Target, an AlpA family phage regulatory protein from Vibrio: MNTGNQMITNTGTTIEPLTITTREVLETTGFSRSTLTRQEANNGFPKATVARGMYSRKAVYDWLRENGLM

Starting antibody Fv, numbered sequentially along each chain (H: heavy, L: light; target residues have no prefix): VH: QVQLVESGGGVVQPGRSLRLSCAASGFTVSYSMMHWVRQAPGKGLEWVAVMEFDPDKKDYVDSVKGRFTISRDNSKNTLYLQMNRLRAEDTAVYYCARSVISSDSDNIGKLTFSMDVWGQGTTVTVSS VL: DIQMTQSPSSLSASVGDRVTITCRASQGINNKLGWYQQKPGKAPKRLIYAADFLQSGVPSRFSGSGSGTEFTLTISSVQPEDFVTYYCLQSKSLPLTFGGGTKVEIK

In silico complex, binder last:
């Protein structure tokens, strides 16, 4: 389990965690919780299928890129 | 309460270095896209640099490439701008700004990249 | 790079006037345009995002329109606090670019 947002390799390079919490999703997107639920239901936003309150970071970033938001 | 506070400005001679800090509170700096924007005395706004929430994604206006480095320290929730080889034309008020990628909307048309929170600015004066 | 041409650079108006400010992009930017207000000595404040969406808490006398290359900020009935400077910003591609600004002055 990784409680931080970053991991450090043997060379000191920062690697982003593979998962992203609901809190981070809301802050990154600016969504309210109710808006996030609707984006998941209606607009193909990734669901929190990794664990409760945990999203795939890749899936979230891919969605943002596909919609011209990053 | 979301807030950004810049510091580290000052008066320096050309060729010297300064590091600006932007302390964030009320949100996590690594979860957002963060920018530096400057305004020369009596002039308009100029975008300087972005630090995306992906730490490998940085970009700069051409006039500062190779001289300025944007970075952040997540443990201090702080954004930085390292400014090397300063020139007189770098004289400006420097603002940090947070951008949100979207509004609070389920309408995809409202989702856009936009700077919603700005700091008060810190002044850099480069003079011989 | 995308150039933003903002006009006019300044204008004079009386309280109650309709004020129109225009930005033109050198290439299409879809709706990726914001409008910002800056009072003297203060940081900019967001008014409009995505060309025509009003920021929460901004008075309804402000509106935005346009898409592609031509964009307009309108103040339907200018108030004493609106005699400040306005900027557009394109956010379609890096580097981000501001318009040159419009100073709205009291007549």

Structures and binding changes alike come from a model's assessment of each variant, not from measurement.

## Mutant 1

The predicted effect of H:S103D/H:D104N/H:S105R, in CDR-H3, is negative. In the parent, H:S103 grazes F31, H:D104 hydrogen-bonds to S32 and T35, and H:S105 makes a backbone hydrogen bond to Q39. The mutant cannot be placed reliably, so the fate of these contacts is unknown and no single swap can be blamed.

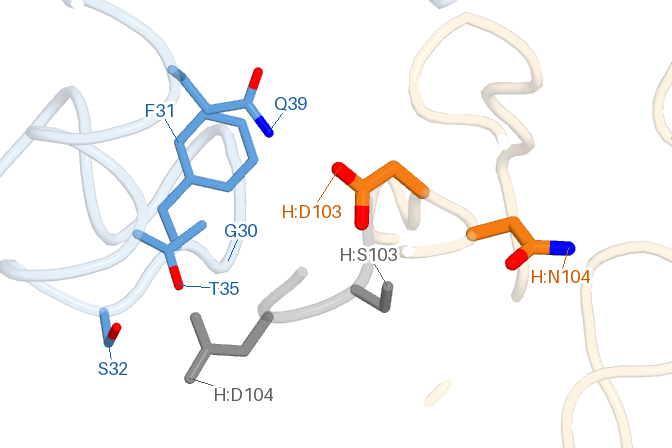
H:S103D/H:D104N overlaid on the parent's pose near F31, S32 and T35, with old side chains gray, new ones orange and target residues blue. Throughout, dashed lines are the polar contacts of just the one model drawn; the text goes by what most predictions agree on, which may be fewer bonds.

## Mutant 2

H:Y31N/H:D54G/H:D106R, spanning all three heavy-chain CDRs, is predicted to be neutral. H:N31 keeps the tyrosine's contacts with E24 and T28 and hydrogen-bonds to E27. H:G54 only brushes E16 and Y61, while H:R106 loses the aspartate's contacts with R38 and N43. The pose shifts, bringing H:V100 against G30 and moving H:I108 from N43 to Q39. Gains and losses may cancel.

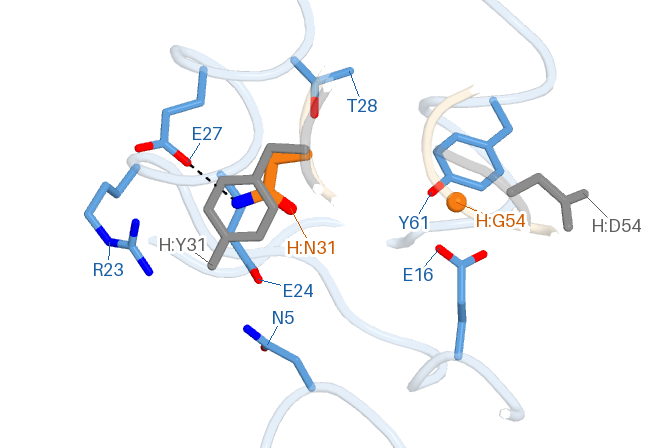
H:Y31N/H:D54G with E16, E24, E27, T28 and Y61.

## Mutant 3

L:K32R, in CDR-L1, leaves predicted binding about the same. The lysine has no persistent target contact, and the mutant's pose is too uncertain to show whether arginine finds one.

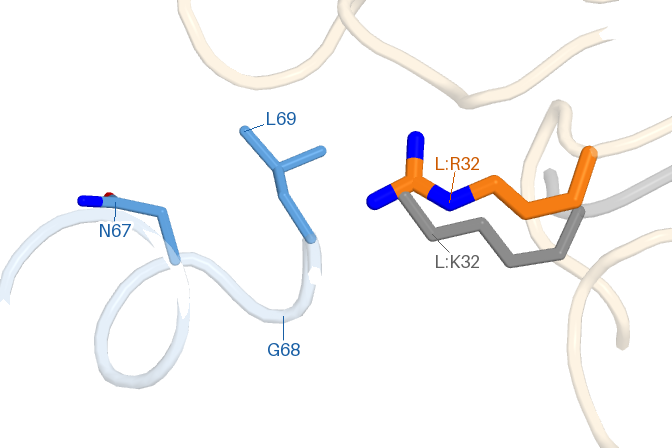
L:K32R near N67, G68 and L69.

## Mutant 4

H:N107T is also predicted to be neutral. This CDR-H3 asparagine does not consistently touch the target, so there may be little to lose, though the mutant's placement is unreliable.

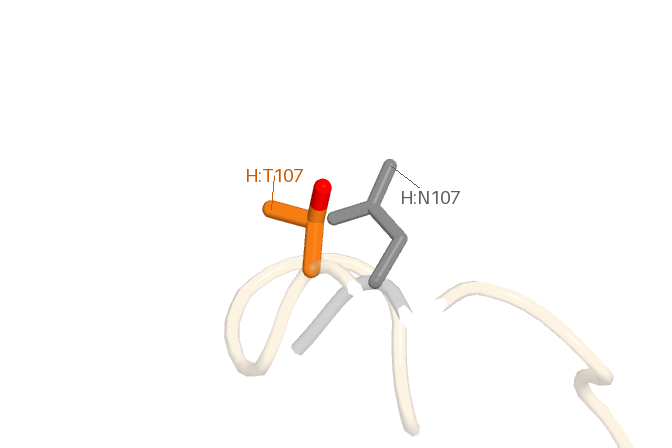
H:N107T, with no target residue close enough to draw.

## Mutant 5

H:Y31F, in CDR-H1, has little predicted effect. The tyrosine lies against E24 and E27 and makes a backbone hydrogen bond to T28. Phenylalanine keeps the ring, so the hydroxyl seems dispensable, but no dependable pose confirms that the contacts survive.

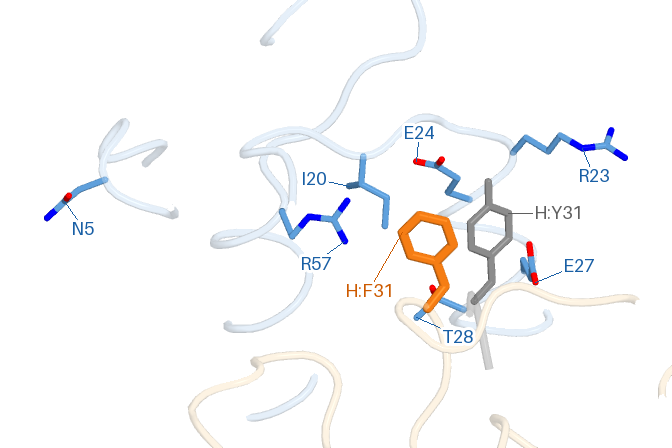
H:Y31F beside E24, E27 and T28.

## Mutant 6

H:F113W is predicted to strengthen binding. The CDR-H3 phenylalanine makes no lasting contact, whereas tryptophan packs against L69 and hydrogen-bonds to its backbone. The larger indole ring supplies both a nonpolar face and an NH donor, which probably explains the gain. H:T28 also gains a hydrogen bond to E27, and H:V100 meets G30. This mutant becomes the parent.

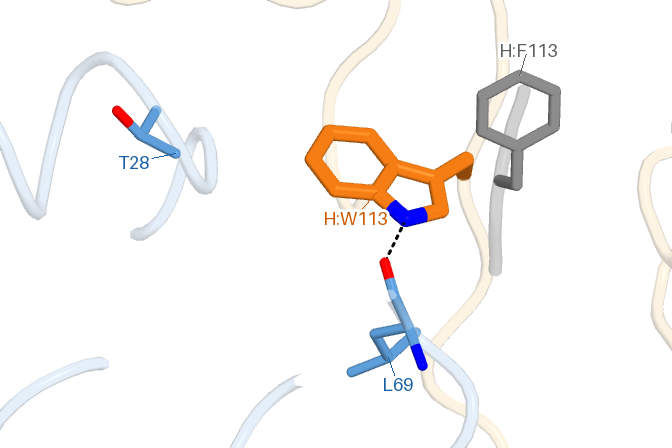
H:F113W with T28 and L69.

## Mutant 7

H:I101V is a far poorer predicted binder. The CDR-H3 isoleucine nestles against T29, F31 and L69, and its main chain hydrogen-bonds to that of T29. Valine is just one carbon smaller, yet the model finds no convincing pose. Isoleucine's extra reach may be needed to fill this largely hydrophobic patch.

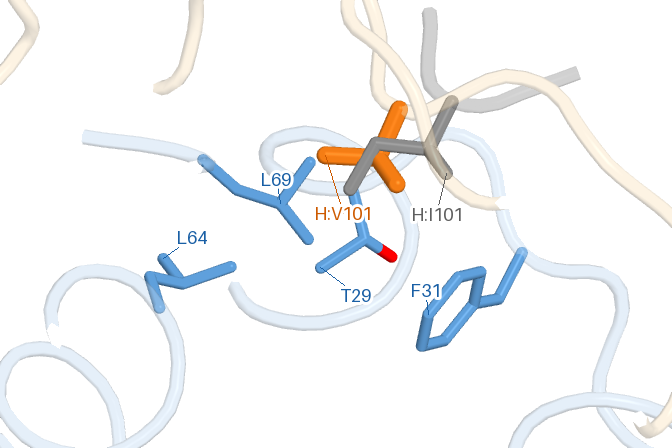
H:I101V among T29, F31, L64 and L69.

## Mutant 8

The predicted effect of H:D54S, in CDR-H2, is positive. The aspartate sits near the equally negative E16, while serine hydrogen-bonds to it, so the likely benefit is trading repulsion for attraction. Glycine in mutant 2 also removed the charge, but it has no hydroxyl and came with other swaps. Elsewhere, H:D104 gains a salt bridge to R38. H:S54 is carried forward.

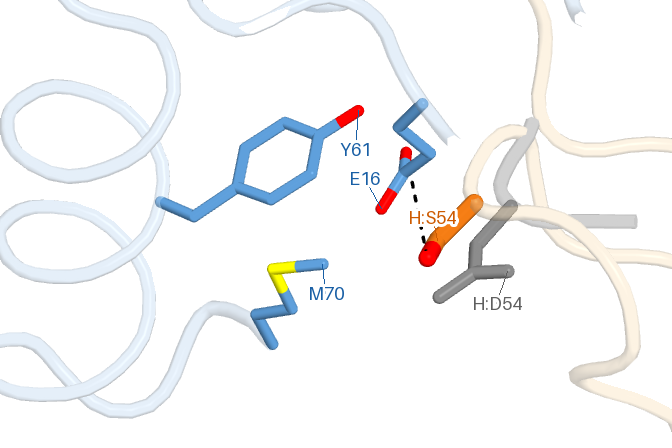
H:D54S with E16, Y61 and M70.

## Mutant 9

H:D104S is predicted to be neutral. The aspartate's hydrogen bonds to T35 and R38 and its salt bridge to R38 all disappear, and serine holds no contact of its own. H:S103 now packs against F31, which may compensate. Alternatively, these polar links may add little, since water competes for the same groups. The parent keeps H:D104.

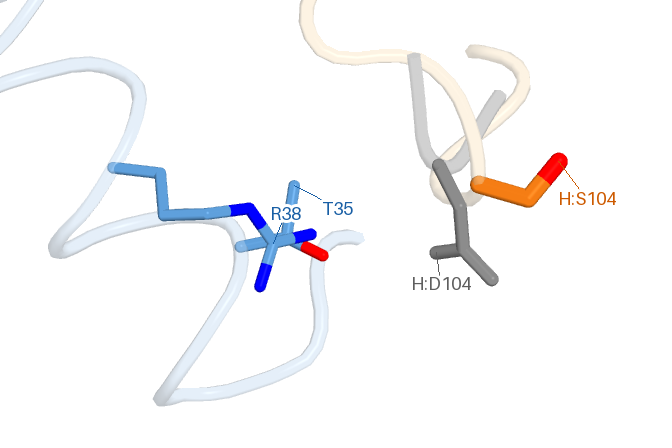
H:D104S beside T35 and R38.

## Mutant 10

On the updated parent, L:K32R again makes little difference to predicted binding. Arginine hydrogen-bonds to the backbones of N67 and G68, where lysine has no stable contact. H:S54 gains packing with Y61, while H:P55 loses it with E16. The added hydrogen bonds bring no net benefit, and the swap is not kept.

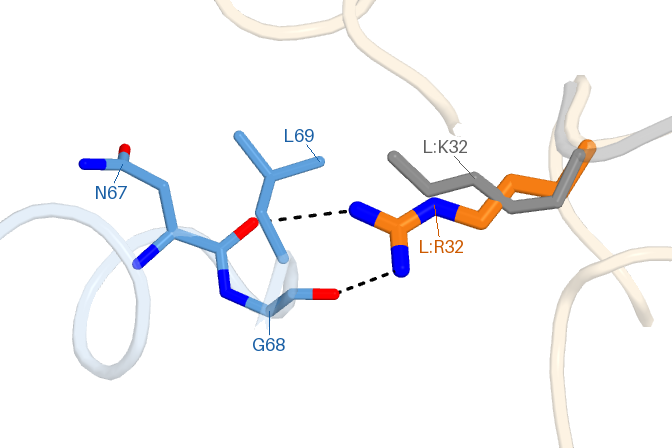
L:K32R alongside N67, G68 and L69.

## Mutant 11

H:E52M gives a better predicted binder. The CDR-H2 glutamate has no regular partner on the target, but methionine packs against M70. A flexible, nonpolar chain plausibly suits that neighbor better than a carboxylate does. The pose shifts and H:D104 loses its hydrogen bond to T35, so the effect may not be purely local. H:M52 joins the parent.

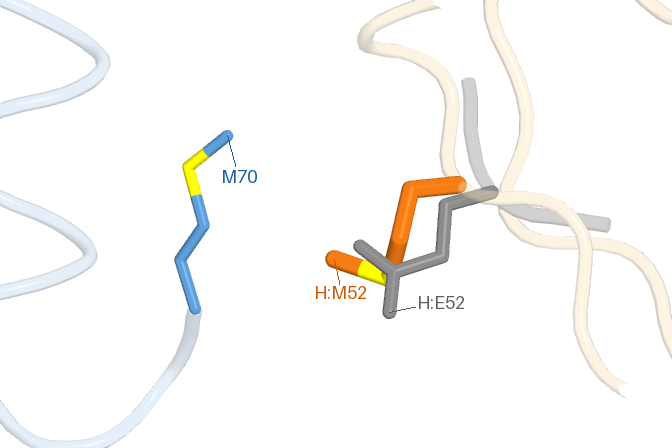
H:E52M next to M70.

## Mutant 12

H:Y31D/H:I101N/H:W113V is predicted to weaken binding greatly, and yields no trustworthy pose. In the parent, H:Y31 lies against E24 and E27, H:I101 against T29 and F31, and H:W113 against L69. The swaps would put an acid beside two glutamates, an amide on a hydrophobic patch, and a small side chain in place of the indole. Each could hurt, but their shares cannot be separated.

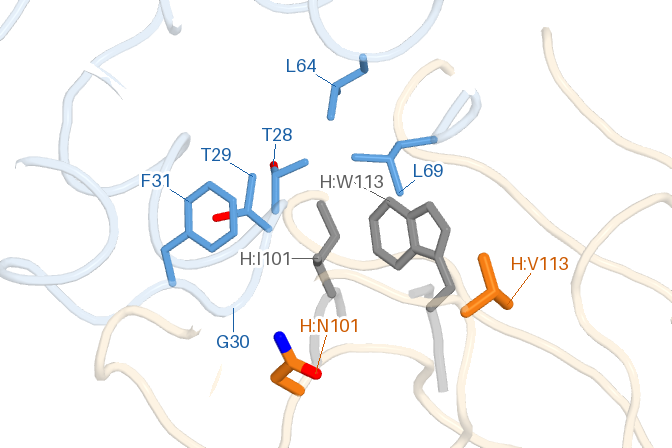
H:I101N/H:W113V overlaid on the parent's pose near T29, F31 and L69.

## Mutant 13

H:T112S, in CDR-H3, is predicted to be neutral. Threonine and serine both only skim L69, so the lost methyl group apparently contributes little. The parent is unchanged.

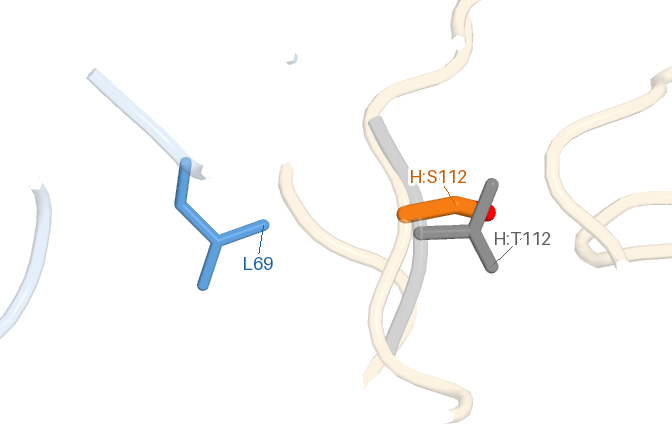
H:T112S near L69.

## Mutant 14

The predicted effect of H:T112W is strongly negative. Unlike threonine, tryptophan packs against L69, but the pose shifts and H:W113 loses its own packing there. The bulky ring seems to displace a more useful neighbor. Together with the tolerated serine, this suggests that the position suits a small side chain.

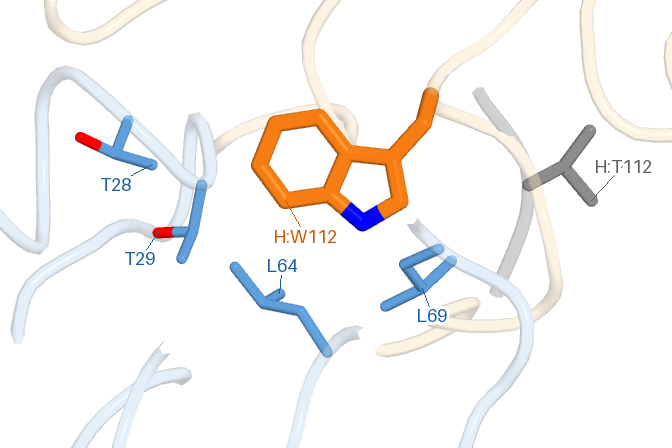
H:T112W, with the parent overlaid on the new pose, near T28, T29, L64 and L69.

## Mutant 15

H:L111I is predicted to be deleterious. Both isomers pack against L69 from CDR-H3, so the contacts do not explain the loss. The pose shifts, perhaps because isoleucine branches closer to the backbone and fits the loop differently.

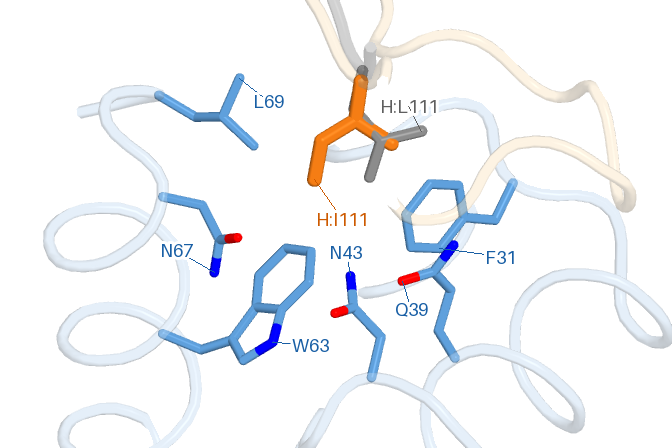
H:L111I among F31, W63, N67 and L69.

## Mutant 16

H:P55I/H:S99A/H:T112S is predicted to be beneficial. In CDR-H2, H:P55 touches only E16, whereas isoleucine packs along T14, I15 and E16 and makes a backbone hydrogen bond to E16. Replacing proline frees a backbone NH as well as extending the nonpolar surface. Neither serine nor alanine at H:99 holds a target contact, and H:S112 still just skims L69. L:L94 also gains contact with T3.

The contacts point toward H:P55I, and H:T112S alone was neutral, but an indirect effect of H:S99A or of the combination cannot be excluded. All three swaps are kept.

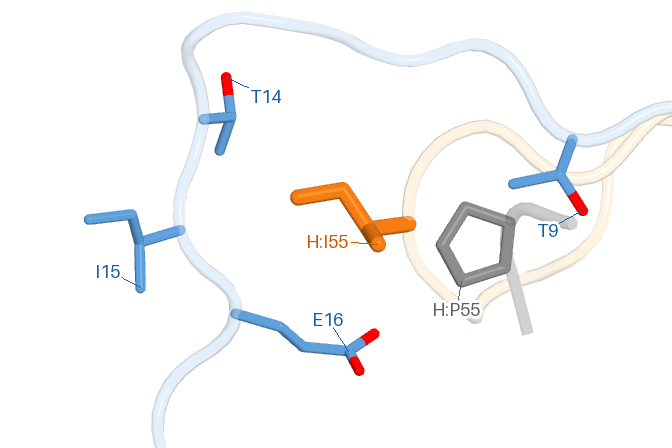
H:P55I along T14, I15 and E16.

## The resulting design

The best design is mutant 16, which carries H:E52M/H:D54S/H:P55I/H:S99A/H:T112S/H:F113W. It is a far better predicted binder than the start, and its interface is modelled with confidence.

Final sequence: VH: QVQLVESGGGVVQPGRSLRLSCAASGFTVSYSMMHWVRQAPGKGLEWVAVMMFSIDKKDYVDSVKGRFTISRDNSKNTLYLQMNRLRAEDTAVYYCARAVISSDSDNIGKLSWSMDVWGQGTTVTVSS VL: DIQMTQSPSSLSASVGDRVTITCRASQGINNKLGWYQQKPGKAPKRLIYAADFLQSGVPSRFSGSGSGTEFTLTISSVQPEDFVTYYCLQSKSLPLTFGGGTKVEIK

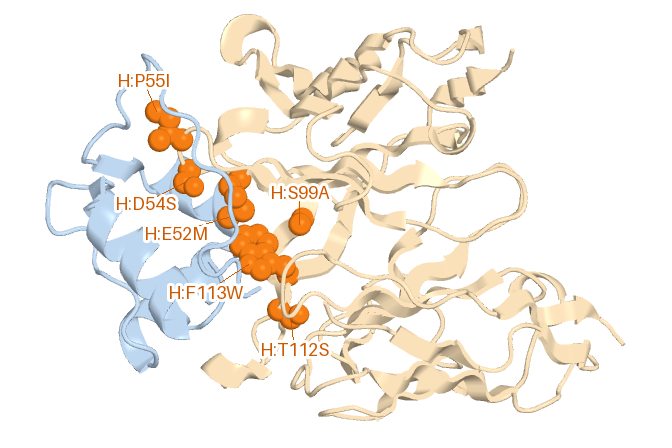
The final complex, with the target pale blue, the binder pale orange and the changed side chains as orange spheres.

## What the predictions favor

The predictions favor closely fitted hydrophobic side chains from CDR-H3 around T29, F31 and L69. These are isoleucine at H:101, leucine at H:111, and tryptophan at H:113, which also hydrogen-bonds to the L69 backbone. A small residue at H:112 leaves them room.

In CDR-H2, they favor uncharged residues: methionine at H:52, serine at H:54 and, with less direct evidence, isoleucine at H:55 along T14 to E16. In the final model, H:M52 contacts T3 rather than M70, and H:S54 packs against Y61. H:F53, never varied, lies against T28, Y61, L64 and M70. H:Y31 covers E24 and E27 but tolerates phenylalanine, and L:L94 and L:L96 meet the target's N-terminus.

The predictions disfavor an acid near E16, bulk at H:112, and even conservative swaps such as H:I101V and H:L111I. Polar contacts at H:104 and L:32 appear to matter less, since removing or adding them barely changes predicted binding.